User: I'm trying to learn what makes a small binder better against one target, starting from one design. What does the starting complex look like?
The target, a DUF7832 domain-containing protein from Ruminococcus: MAVDKADWHWDDTEKLYRKTNNVKGELTEEQQEEIWLLASNHIGLFLRWLIDRGFNELIDESDEESCVQVREGKMSGAEYLMHILDGAFCENDIKPNVRDFAVNYYDKQYFNDYGKTCPAKDLCVPCYSFISGDDDYNALRPLIDEAYEEYCREK
The starting binder, 68 residues: MKIKEEQIKPTPKQMREYNRGIEKIKDKDDLRRYVLENLGVDLSDYSEVNEDDVYRAIREAKREALAQ

Here is the predicted structure of the unmutated complex.
């Protein structure tokens, strides 16, 4: 079961991108990549948390190099979603013993916590209009950590 | 597994197309056929086929192609 996909956010992101950048007509491949990254920024930060904690599921050891790049801030989680996960974040991308927490938290609380730490936090700023850096992730990470620790105490 | 060459490094448009195709197909046999015909990925090793299995198989096929 997919938890989230970049494509689910594309139409809203493209509309905003075209308005913000005064873009008409066909999108270039570069513009499509930019829209993809904007549409998946929130997915990418959660993937980075999973990767930092070692909670992500790997298919092959060759993907570990990409995980190291994500932990070091050299590859964004959104880039990981695009290049490693083919645009789809699925339940089996999460280790089994974390999956119940991750799916429930992502569905019910994550978007609120994401909004507290990013430029969209005061609501009227469009969600799909920015790319998060290390400072945004470092502000978000403690909120996710606390949610996970609470889950573990109640289990 | 034999993924089509063009799907090893898909464009955003190509990726969105198969993300939508995989999502729309609910019948397991139709999904196996779609993935084989459009991506070249054989799902015969999966006794149950859902969206998670499809993406796992695509990723495995890409790794195999890149390792060669």
């Amino acid at each position: 079961m997919a938890v989230d996909k970049a494509d689910w956010h594309w139409d809203d992101t493209e509309k905003l991108y075209r308005k913000t950048n005064n873009v008409k007509g066909e999108l270039t491949e570069e513009q499509q990549e930019e829209i993809w990254l904007l549409a998946s920024n929130h997915i990418g930060l959660f993937l980075r948390w999973l990767i930092d904690r070692g909670f992500n599921e790997l298919i092959d050891e060759s993907d570990e190099e990409s995980c190291v790049q994500v932990r070091e801030g050299k590859m964004s989680g959104a880039e990981y979603l695009m290049h490693i996960l083919d645009g789809a974040f699925c339940e089996n991308d999460i280790k089994p013993n974390v999956r119940d927490f991750a799916v429930n938290y992502y569905d019910k609380q994550y978007f609120n916590d994401y909004g507290k730490t990013c430029p969209a936090k005061d609501l009227c700023v469009p969600c799909y209009s920015f790319i998060s850096g290390d400072d945004d992730y470092n502000a978000l990470r403690p909120l996710i950590d606390e949610a996970y620790e609470e889950y573990c105490r109640e289990k | 597994m034999k993924i089509k060459e063009e799907q090893i490094k898909p464009t955003p448009k190509q990726m969105r197309e198969y993300n939508r195709g995989i999502e729309k197909i609910k019948d397991k046999d139709d999904l196996r056929r779609y993935v084989l015909e459009n991506l070249g990925v054989d799902l015969s090793d999966y006794s149950e086929v859902n969206e998670d299995d499809v993406y796992r198989a695509i990723r495995e096929a890409k790794r195999e192609a890149l390792a060669q």

Model: Two of the binder's helices do the work. Helix 1 points R16 and R20 at the target's D7, E23 at K5 and W8, and N19 at the backbone of D86, while P12 and M15 lie near the target's Q32, E33 and W36. Helix 3 runs along the target's other side: E51 pairs with K5, D52 bonds the backbone of M1 and N92, Y55 covers D86, A88 and C90, and R59, K62 and R63 meet acidic residues. All of this is computed: a structure prediction model's view of the interface decides each outcome, and no assay stands behind it.

User: Trial 1 makes three replacements in helix 3: D53N, E60K and E64I. Should they be avoided?

Model: Before the change, D53 grazes the target's N92, E60 rests on I59, and E64 has no lasting contact. No, they needn't be avoided: the trio is predicted to bind better and becomes the current lead. Yet N53 still only grazes N92, and neither K60 nor I64 holds a contact. Perhaps a positive charge at 60 suits the acidic surroundings, but the contacts don't show which replacement helps.

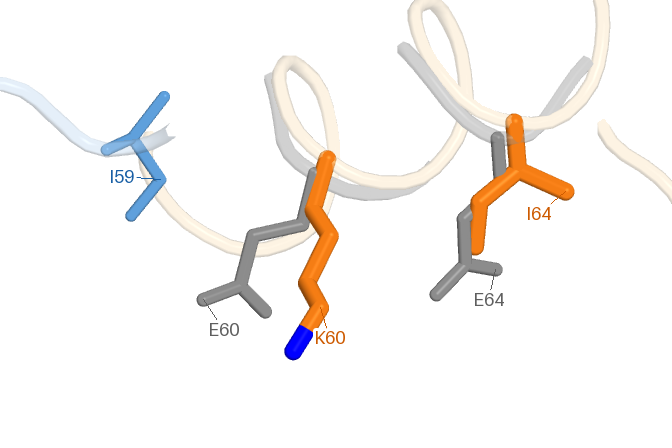
Close-up of E60K and E64I near the target's I59, with the old side chains gray, the new ones orange and the target's residues blue. Only one of the repeated predictions is pictured each time, with dashes for its possible hydrogen bonds; some don't hold up in repeat predictions, and the text doesn't count them.

User: Trial 2 combines P12I, E23I and R59V. Is this variant a stronger or weaker binder than the current lead?

Model: In the lead, P12 sits against the target's Q32 and E33, E23 pairs with K5 and bonds W8, and R59 covers I59 and L85 while pairing with D93. Weaker, by a wide margin, in the prediction, so the lead stays. The model finds no placement it trusts, so new contacts can't be read. A likely factor is that two charged partners, for K5 and D93, become greasy side chains together.

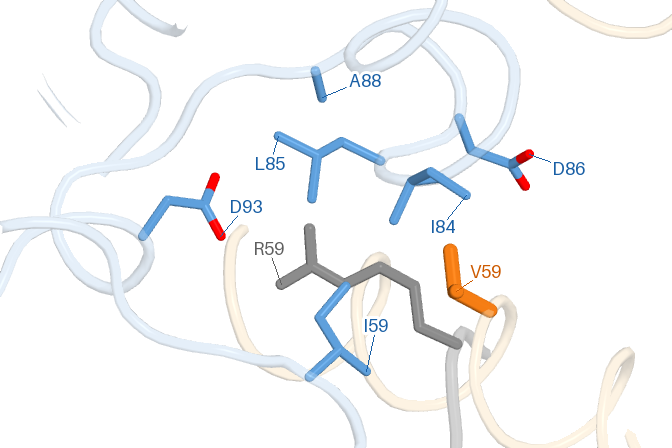
Close-up of R59V, with the target's I59, I84, L85, D86, A88 and D93.

User: Trial 3 is a single replacement at the start of helix 1, P12V. Is it worse at binding the target than the current lead?

Model: P12 touches the target's Q32 and E33. No, the model expects it to be better, and P12V joins the lead. V12 keeps those two contacts, adds the target's W10 and W36, and forms a backbone hydrogen bond to E29. Nearby, K13 loses a backbone bond to Q32 and M15 loses M82. The likely gain is greasy contact with two tryptophans.

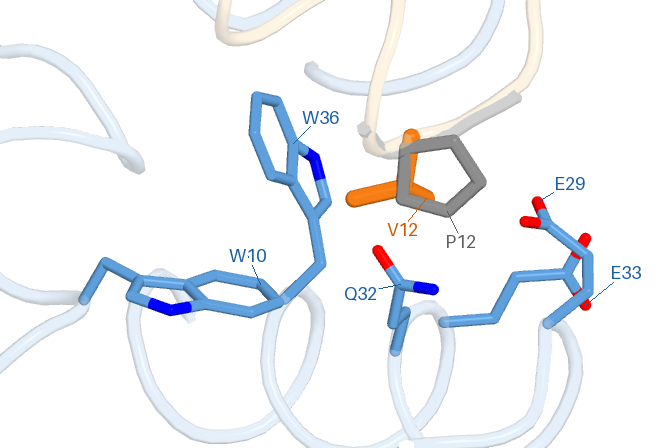
Close-up of P12V, with the target's W10, E29, Q32, E33 and W36.

User: Trial 4 brings K13R, R16I and R59Y. Does the variant retain less affinity for the target than the current lead?

Model: K13 just brushes the target's Q32. R16 pairs with D7 and lies on W10 and W36, and R59 pairs with D93, covers I59 and L85, and bonds the backbone of L85 and A88. Yes, far less is predicted, and the lead is unchanged. The model can't place this variant reliably. Losing two positive charges that face acidic residues probably hurts, though the three changes can't be separated.

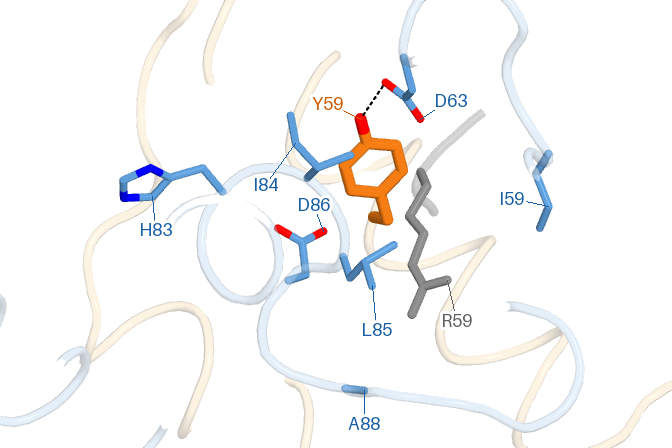
Close-up of R59Y, with the target's I59, D63, H83, I84, L85, D86 and A88.

User: Trial 5 is T11V, R16K and N19L. Should that set be avoided?

Model: T11 lies on the target's E29, R16 serves D7, W10 and W36 as before, and N19's side chain bonds the backbone of D86. Yes, predicted binding drops sharply, and the lead holds. Again there is no dependable pose. K16 keeps its positive charge, so charge loss there can't be the cause; leucine at 19 can't make asparagine's hydrogen bond, which may matter.

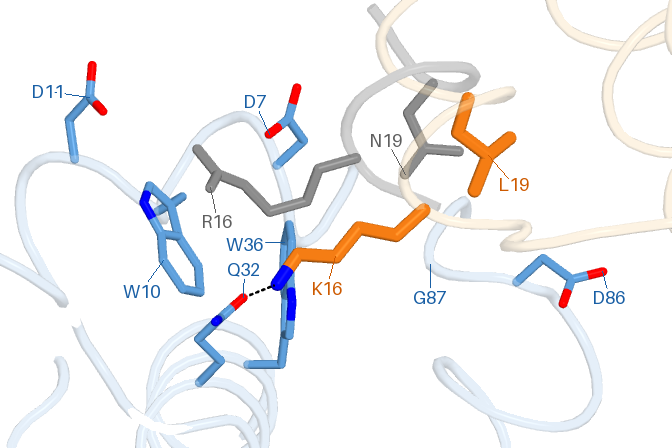
Close-up of R16K and N19L, with the target's D7, W10, D11, Q32, W36, D86 and G87.

User: Trial 6 replaces three arginines: R16F, R20I and R59E. Is the variant a stronger or weaker binder than the current lead?

Model: R16 and R20 both pair with the target's D7, and R59 pairs with D93. Weaker, and far so, in the model's estimate; the lead remains. The variant's position is too uncertain to list contacts. The plain suspicion is charge: three positive side chains vanish from an acidic surface, and one turns negative.

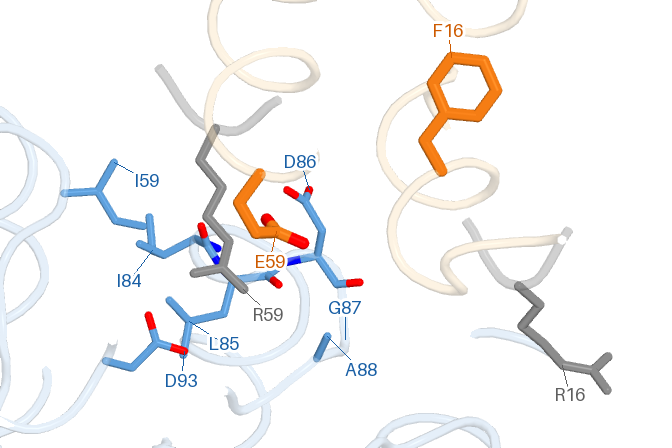
Close-up of R16F and R59E, laid onto the earlier design's pose, with the target's I59, I84, L85, D86, G87, A88 and D93.

User: Trial 7 puts together Q7F, Y18L and D29E. Is it worse at binding the target than the current lead?

Model: Only Y18 has a lasting contact, lying on the target's D86 and hydrogen-bonding to it; Q7 and D29 have none. No, it is predicted to be better, and all three replacements enter the lead. None of the new side chains holds a contact. Elsewhere, D52 gains a bond to the backbone of E91, and R56 one to the backbone of N92. The contacts don't reveal which replacement is responsible, only that the Y18 contact is dispensable here.

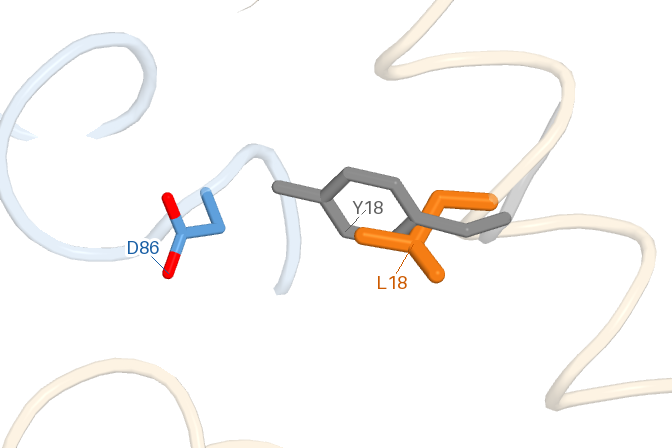
Close-up of Y18L beside the target's D86.

User: Trial 8 is E23R, E51R and D52S. Does it retain less affinity than the current lead?

Model: E23 and E51 both pair with the target's K5, and E23 also bonds W8. D52's side chain bonds the backbone of M1, E91 and N92. Yes, much less is predicted, so the lead stays. R23 only skims W8, R51 finds nothing lasting, and S52 keeps M1 but loses its side-chain bonds to E91 and N92. Y55 picks up K5, and R56 reaches N92. Two arginines near a lysine probably repel it.

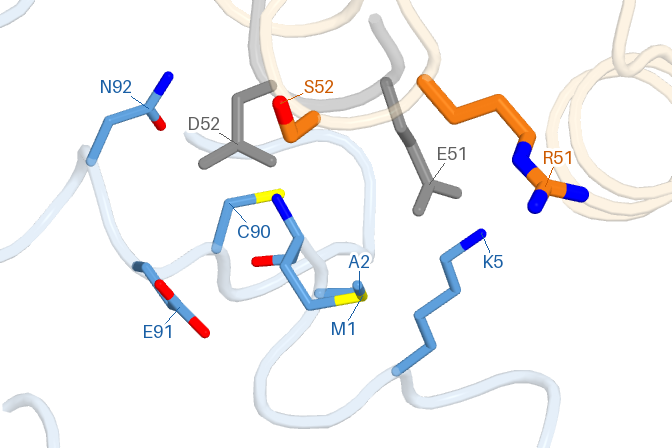
Close-up of E51R and D52S, with the target's M1, A2, K5, C90, E91 and N92.

User: Trial 9 changes helix 2 alone, with Y34W. Should it be avoided?

Model: Y34 has no lasting contact with the target. Not necessarily: the prediction is about level, and the lead is kept. W34 makes no contact either, though D52 loses its bond to the backbone of E91. One aromatic replaces another away from the interface, which probably explains the small effect.

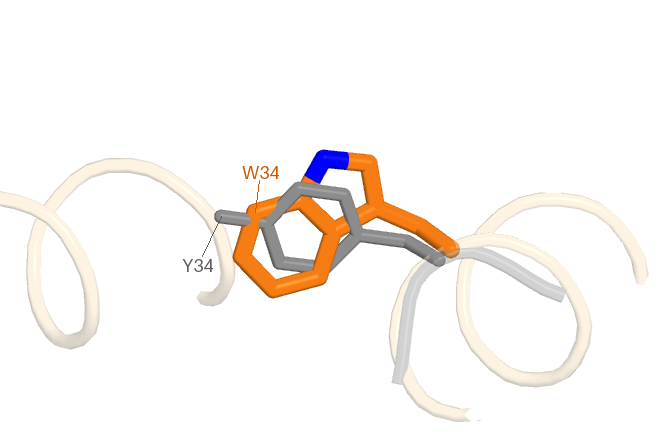
Close-up of Y34W, where no target residue lies close enough to be drawn.

User: Trial 10 is I8L, K28P and K62R. Is the variant a stronger or weaker binder than the current lead?

Model: I8 and K28 have no lasting contact, while K62 lies on the target's D86 and pairs with it. Neither: it is predicted to be about on par, so the lead stays. R62 still pairs with D86. Next door, R63 gains D60 and S62 but loses a bond to the backbone of I84. Keeping a positive charge opposite D86 is the likely reason little changes.

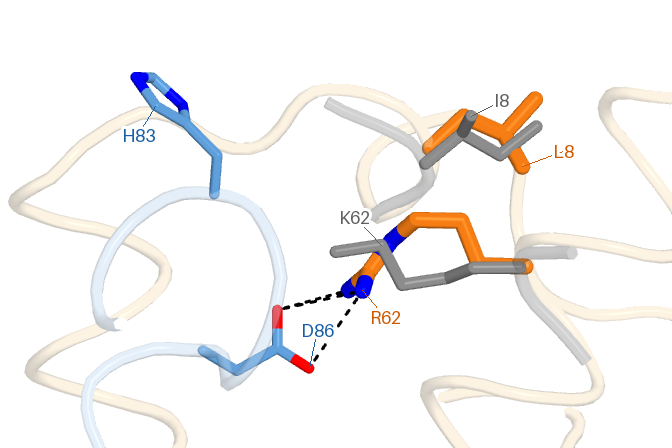
Close-up of I8L and K62R, with the target's H83 and D86.

User: Trial 11 tests M15L by itself. Is it worse at binding the target than the current lead?

Model: M15 lies against the target's W36 and D86. No, it is predicted to be roughly equivalent, and the lead doesn't move. L15 holds both contacts and adds M82, while D52 loses the E91 backbone bond. Both side chains are greasy and of similar size, which would account for the tie.

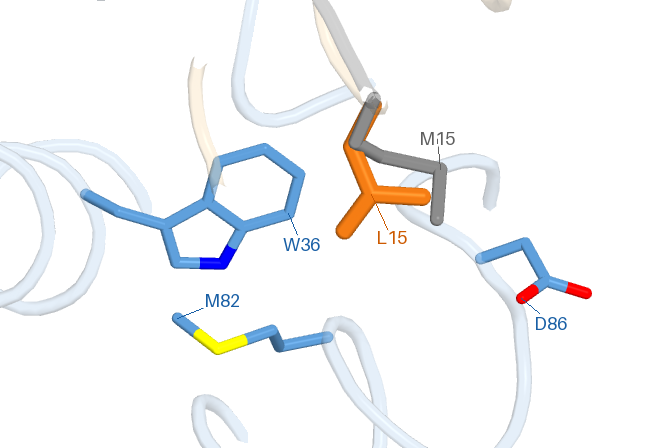
Close-up of M15L, with the target's W36, M82 and D86.

User: Trial 12 is R63H, near the end of helix 3. Does it retain less affinity than the current lead?

Model: R63 pairs with the target's D63 and bonds the backbone of I84. No, it is expected to retain about the same, and the lead stands. H63 gives up the salt bridge and I84, but lies on D60 and D63 and hydrogen-bonds to S62 and D63. Those new polar contacts may make up for the lost ones.

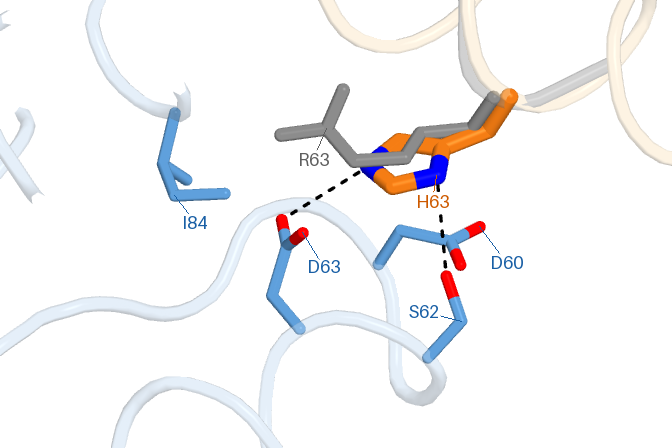
Close-up of R63H, with the target's D60, S62, D63 and I84.

User: Trial 13 is R16L, R20N and N53S. Should this set be avoided?

Model: R16 and R20 both pair with the target's D7, R16 also covers W10 and W36, and N53 grazes N92. Yes, a large drop is predicted, and the lead stays. L16 still covers D7, W10 and W36 but has no salt bridge, N20 scarcely reaches D7, and S53 touches nothing lasting. D52 and R56 also lose bonds around E91 and N92. With both arginines gone, D7 has lost its positive partners, and the binder's negative E23 now sits close to it; that is the likeliest trouble.

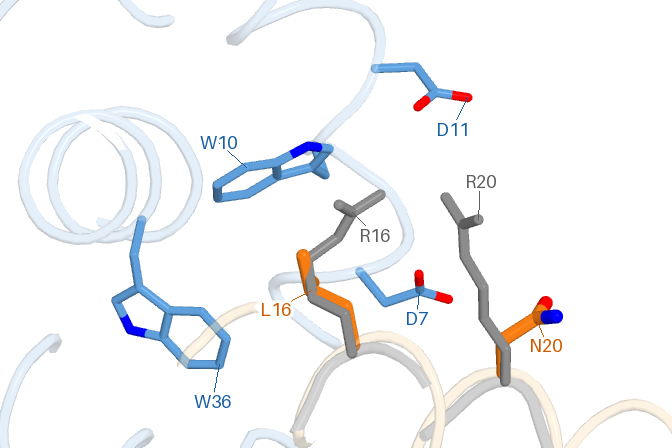
Close-up of R16L and R20N, with the target's D7, W10, D11 and W36.

User: Trial 14 is V12W, E23M and R56Y. Is the variant a stronger or weaker binder than the current lead?

Model: V12 nestles among the target's W10, Q32, E33 and W36, E23 serves K5 and W8, and R56 lies on I59 and bonds the backbone of N92. Weaker, by a large predicted margin; the lead is kept. W12 reaches E29, M82 and H83 but leaves W10. M23 only grazes its neighbours, and Y56 keeps I59 alone. M15 also loses W36, and R16 its salt bridge with D7. Tryptophan's bulk may push helix 1 out of place, but the other two changes could contribute.

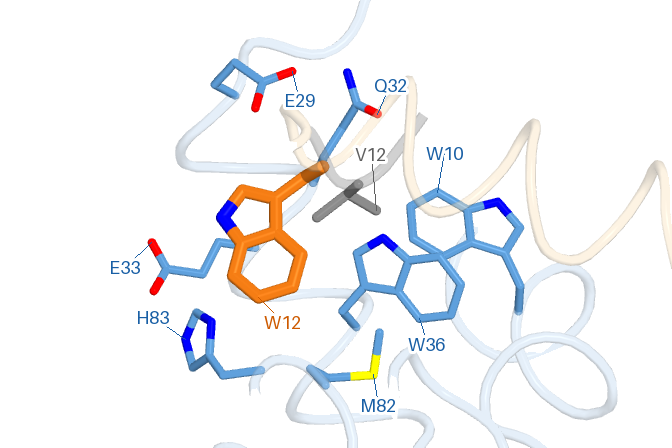
Close-up of V12W, with the target's W10, E29, Q32, E33, W36, M82 and H83.

User: Trial 15 is I8L, K9N and K13E. Is it worse at binding the target than the current lead?

Model: I8 and K9 have no lasting contact, and K13 just brushes the target's Q32. No, the model puts it about level, so the lead is unchanged. The new residues behave as the old ones did, E13 included. These positions seem to lie at the margin of the interface.

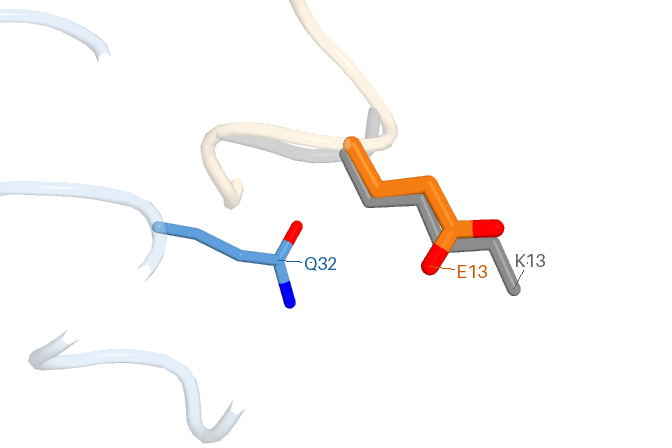
Close-up of K13E beside the target's Q32.

User: Trial 16 is E51S, R56Q and R59F, all in helix 3. Does it retain less affinity than the current lead?

Model: E51 pairs with the target's K5, R56 lies on I59 and bonds the backbone of N92, and R59 now pairs with both D86 and D93. Yes, far less is predicted, and the lead holds. The model settles on no credible pose. Three charged side chains become neutral at once, a plausible cause that can't be assigned to any one.

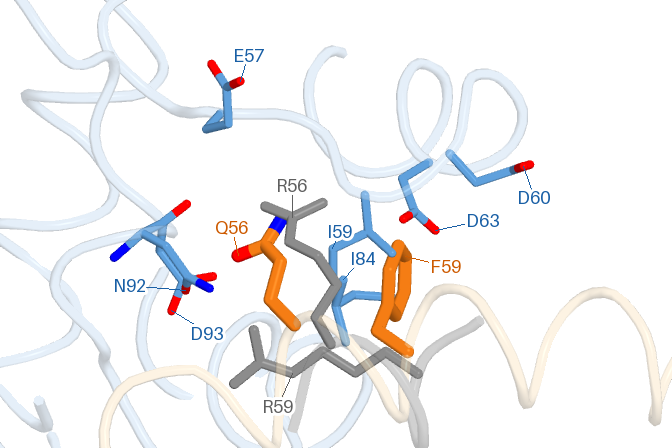
Close-up of R56Q and R59F, laid onto the earlier design's pose, with the target's E57, I59, D60, D63, I84, N92 and D93.

User: Trial 17 is N19H alone. Should it be avoided?

Model: N19's side chain bonds the backbone of the target's D86. Yes, predicted binding drops, plainly though not drastically, and the lead stays. H19 keeps that bond and even adds contacts with W36, G87 and A88, so the contacts don't explain the loss. Its larger ring may simply fit less comfortably.

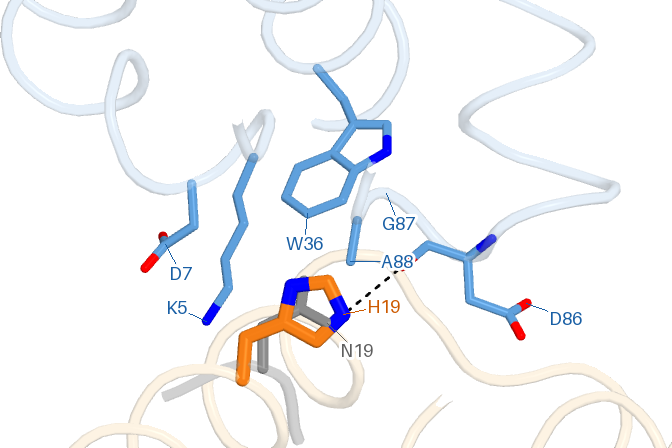
Close-up of N19H, with the target's K5, D7, W36, D86, G87 and A88.

User: Trial 18 is Y55L, also alone. Is it a stronger or weaker binder than the current lead?

Model: Y55 covers the target's D86, A88 and C90. Weaker, and by a large margin, in the prediction; the lead remains. L55 merely skims A88 and C90 and loses D86, while D52 drops its E91 backbone bond. Leucine is smaller and lacks the aromatic ring, so it probably leaves this patch poorly covered.

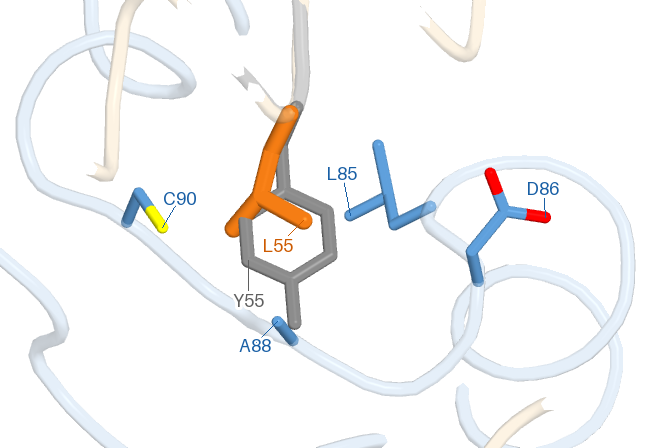
Close-up of Y55L, with the target's L85, D86, A88 and C90.

User: Trial 19 is E23R, K60L and R63K. Is it worse at binding the target than the current lead?

Model: E23 pairs with the target's K5 and bonds W8, K60 grazes I59, and R63 pairs with D63. Yes, it is predicted to be far worse, and the lead is kept. L60 now lies on I59, and K63 still pairs with D63, but R23 holds nothing, and D52 and R56 lose bonds near E91 and N92. Putting a positive charge by K5 is the likeliest fault, though the trio isn't separated.

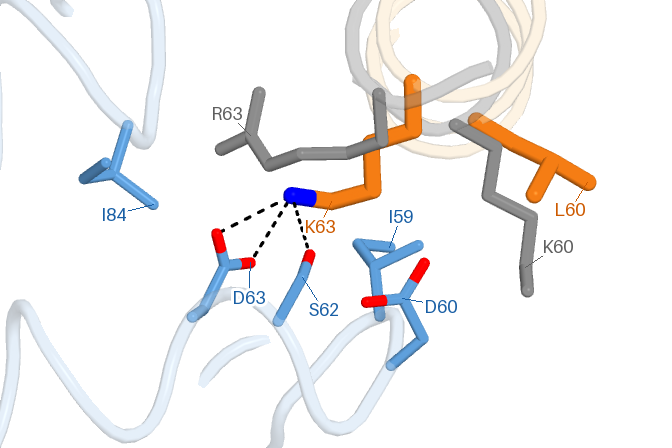
Close-up of K60L and R63K, with the target's I59, D60, S62, D63 and I84.

User: So which design finishes on top, and what does this target want from a binder?

Model: The lead set in trial 7 is never overtaken, and it is predicted to be far better than the start. It carries Q7F, P12V, Y18L, D29E, D53N, E60K and E64I.
The final binder: MKIKEEFIKPTVKQMRELNRGIEKIKDKEDLRRYVLENLGVDLSDYSEVNEDNVYRAIRKAKRIALAQ

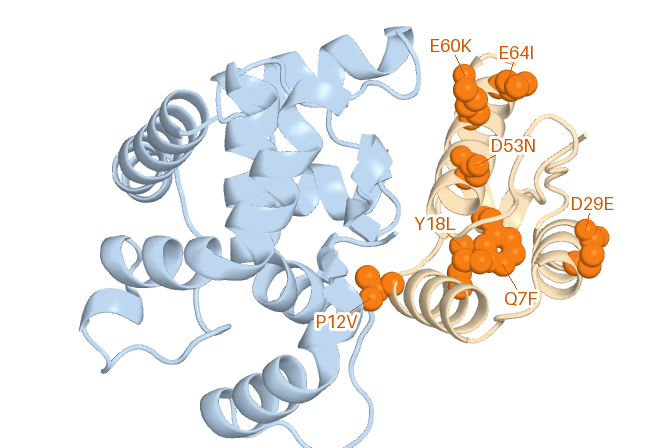
The whole final complex, target pale blue and binder pale orange, with the side chains that differ from the start as orange spheres.

User: And the lessons, position by position?

Model: The clearest come from single replacements. The predictions favor a compact greasy residue at 12, where valine beats proline beside the target's W10 and W36. They favor tyrosine at 55 over leucine, to cover D86, A88 and C90, and asparagine at 19 over histidine, even though histidine keeps the D86 bond.

Charge comes next, with more doubt, because those replacements came in groups. The target's D7, D86 and D93 seem to want positive partners: R16 and R20 for D7, K62 for D86, and R59 for D86 and D93. Every set that changes R16, R20 or R59 fares far worse, even the one with lysine at 16, so arginine looks the safer choice there. The target's K5 seems to want the negative E23 and E51, and all sets altering either do badly. D52 and R56, which bond backbone around E91 and N92, are also best left alone.

Some places are forgiving: M15 accepts leucine, R63 accepts histidine, and Y34 accepts tryptophan, each with little predicted change. What to avoid is stripping or reversing the charges that face D7, K5 and D93, shrinking Y55, and assuming that more contacts mean a better binder, as N19H shows.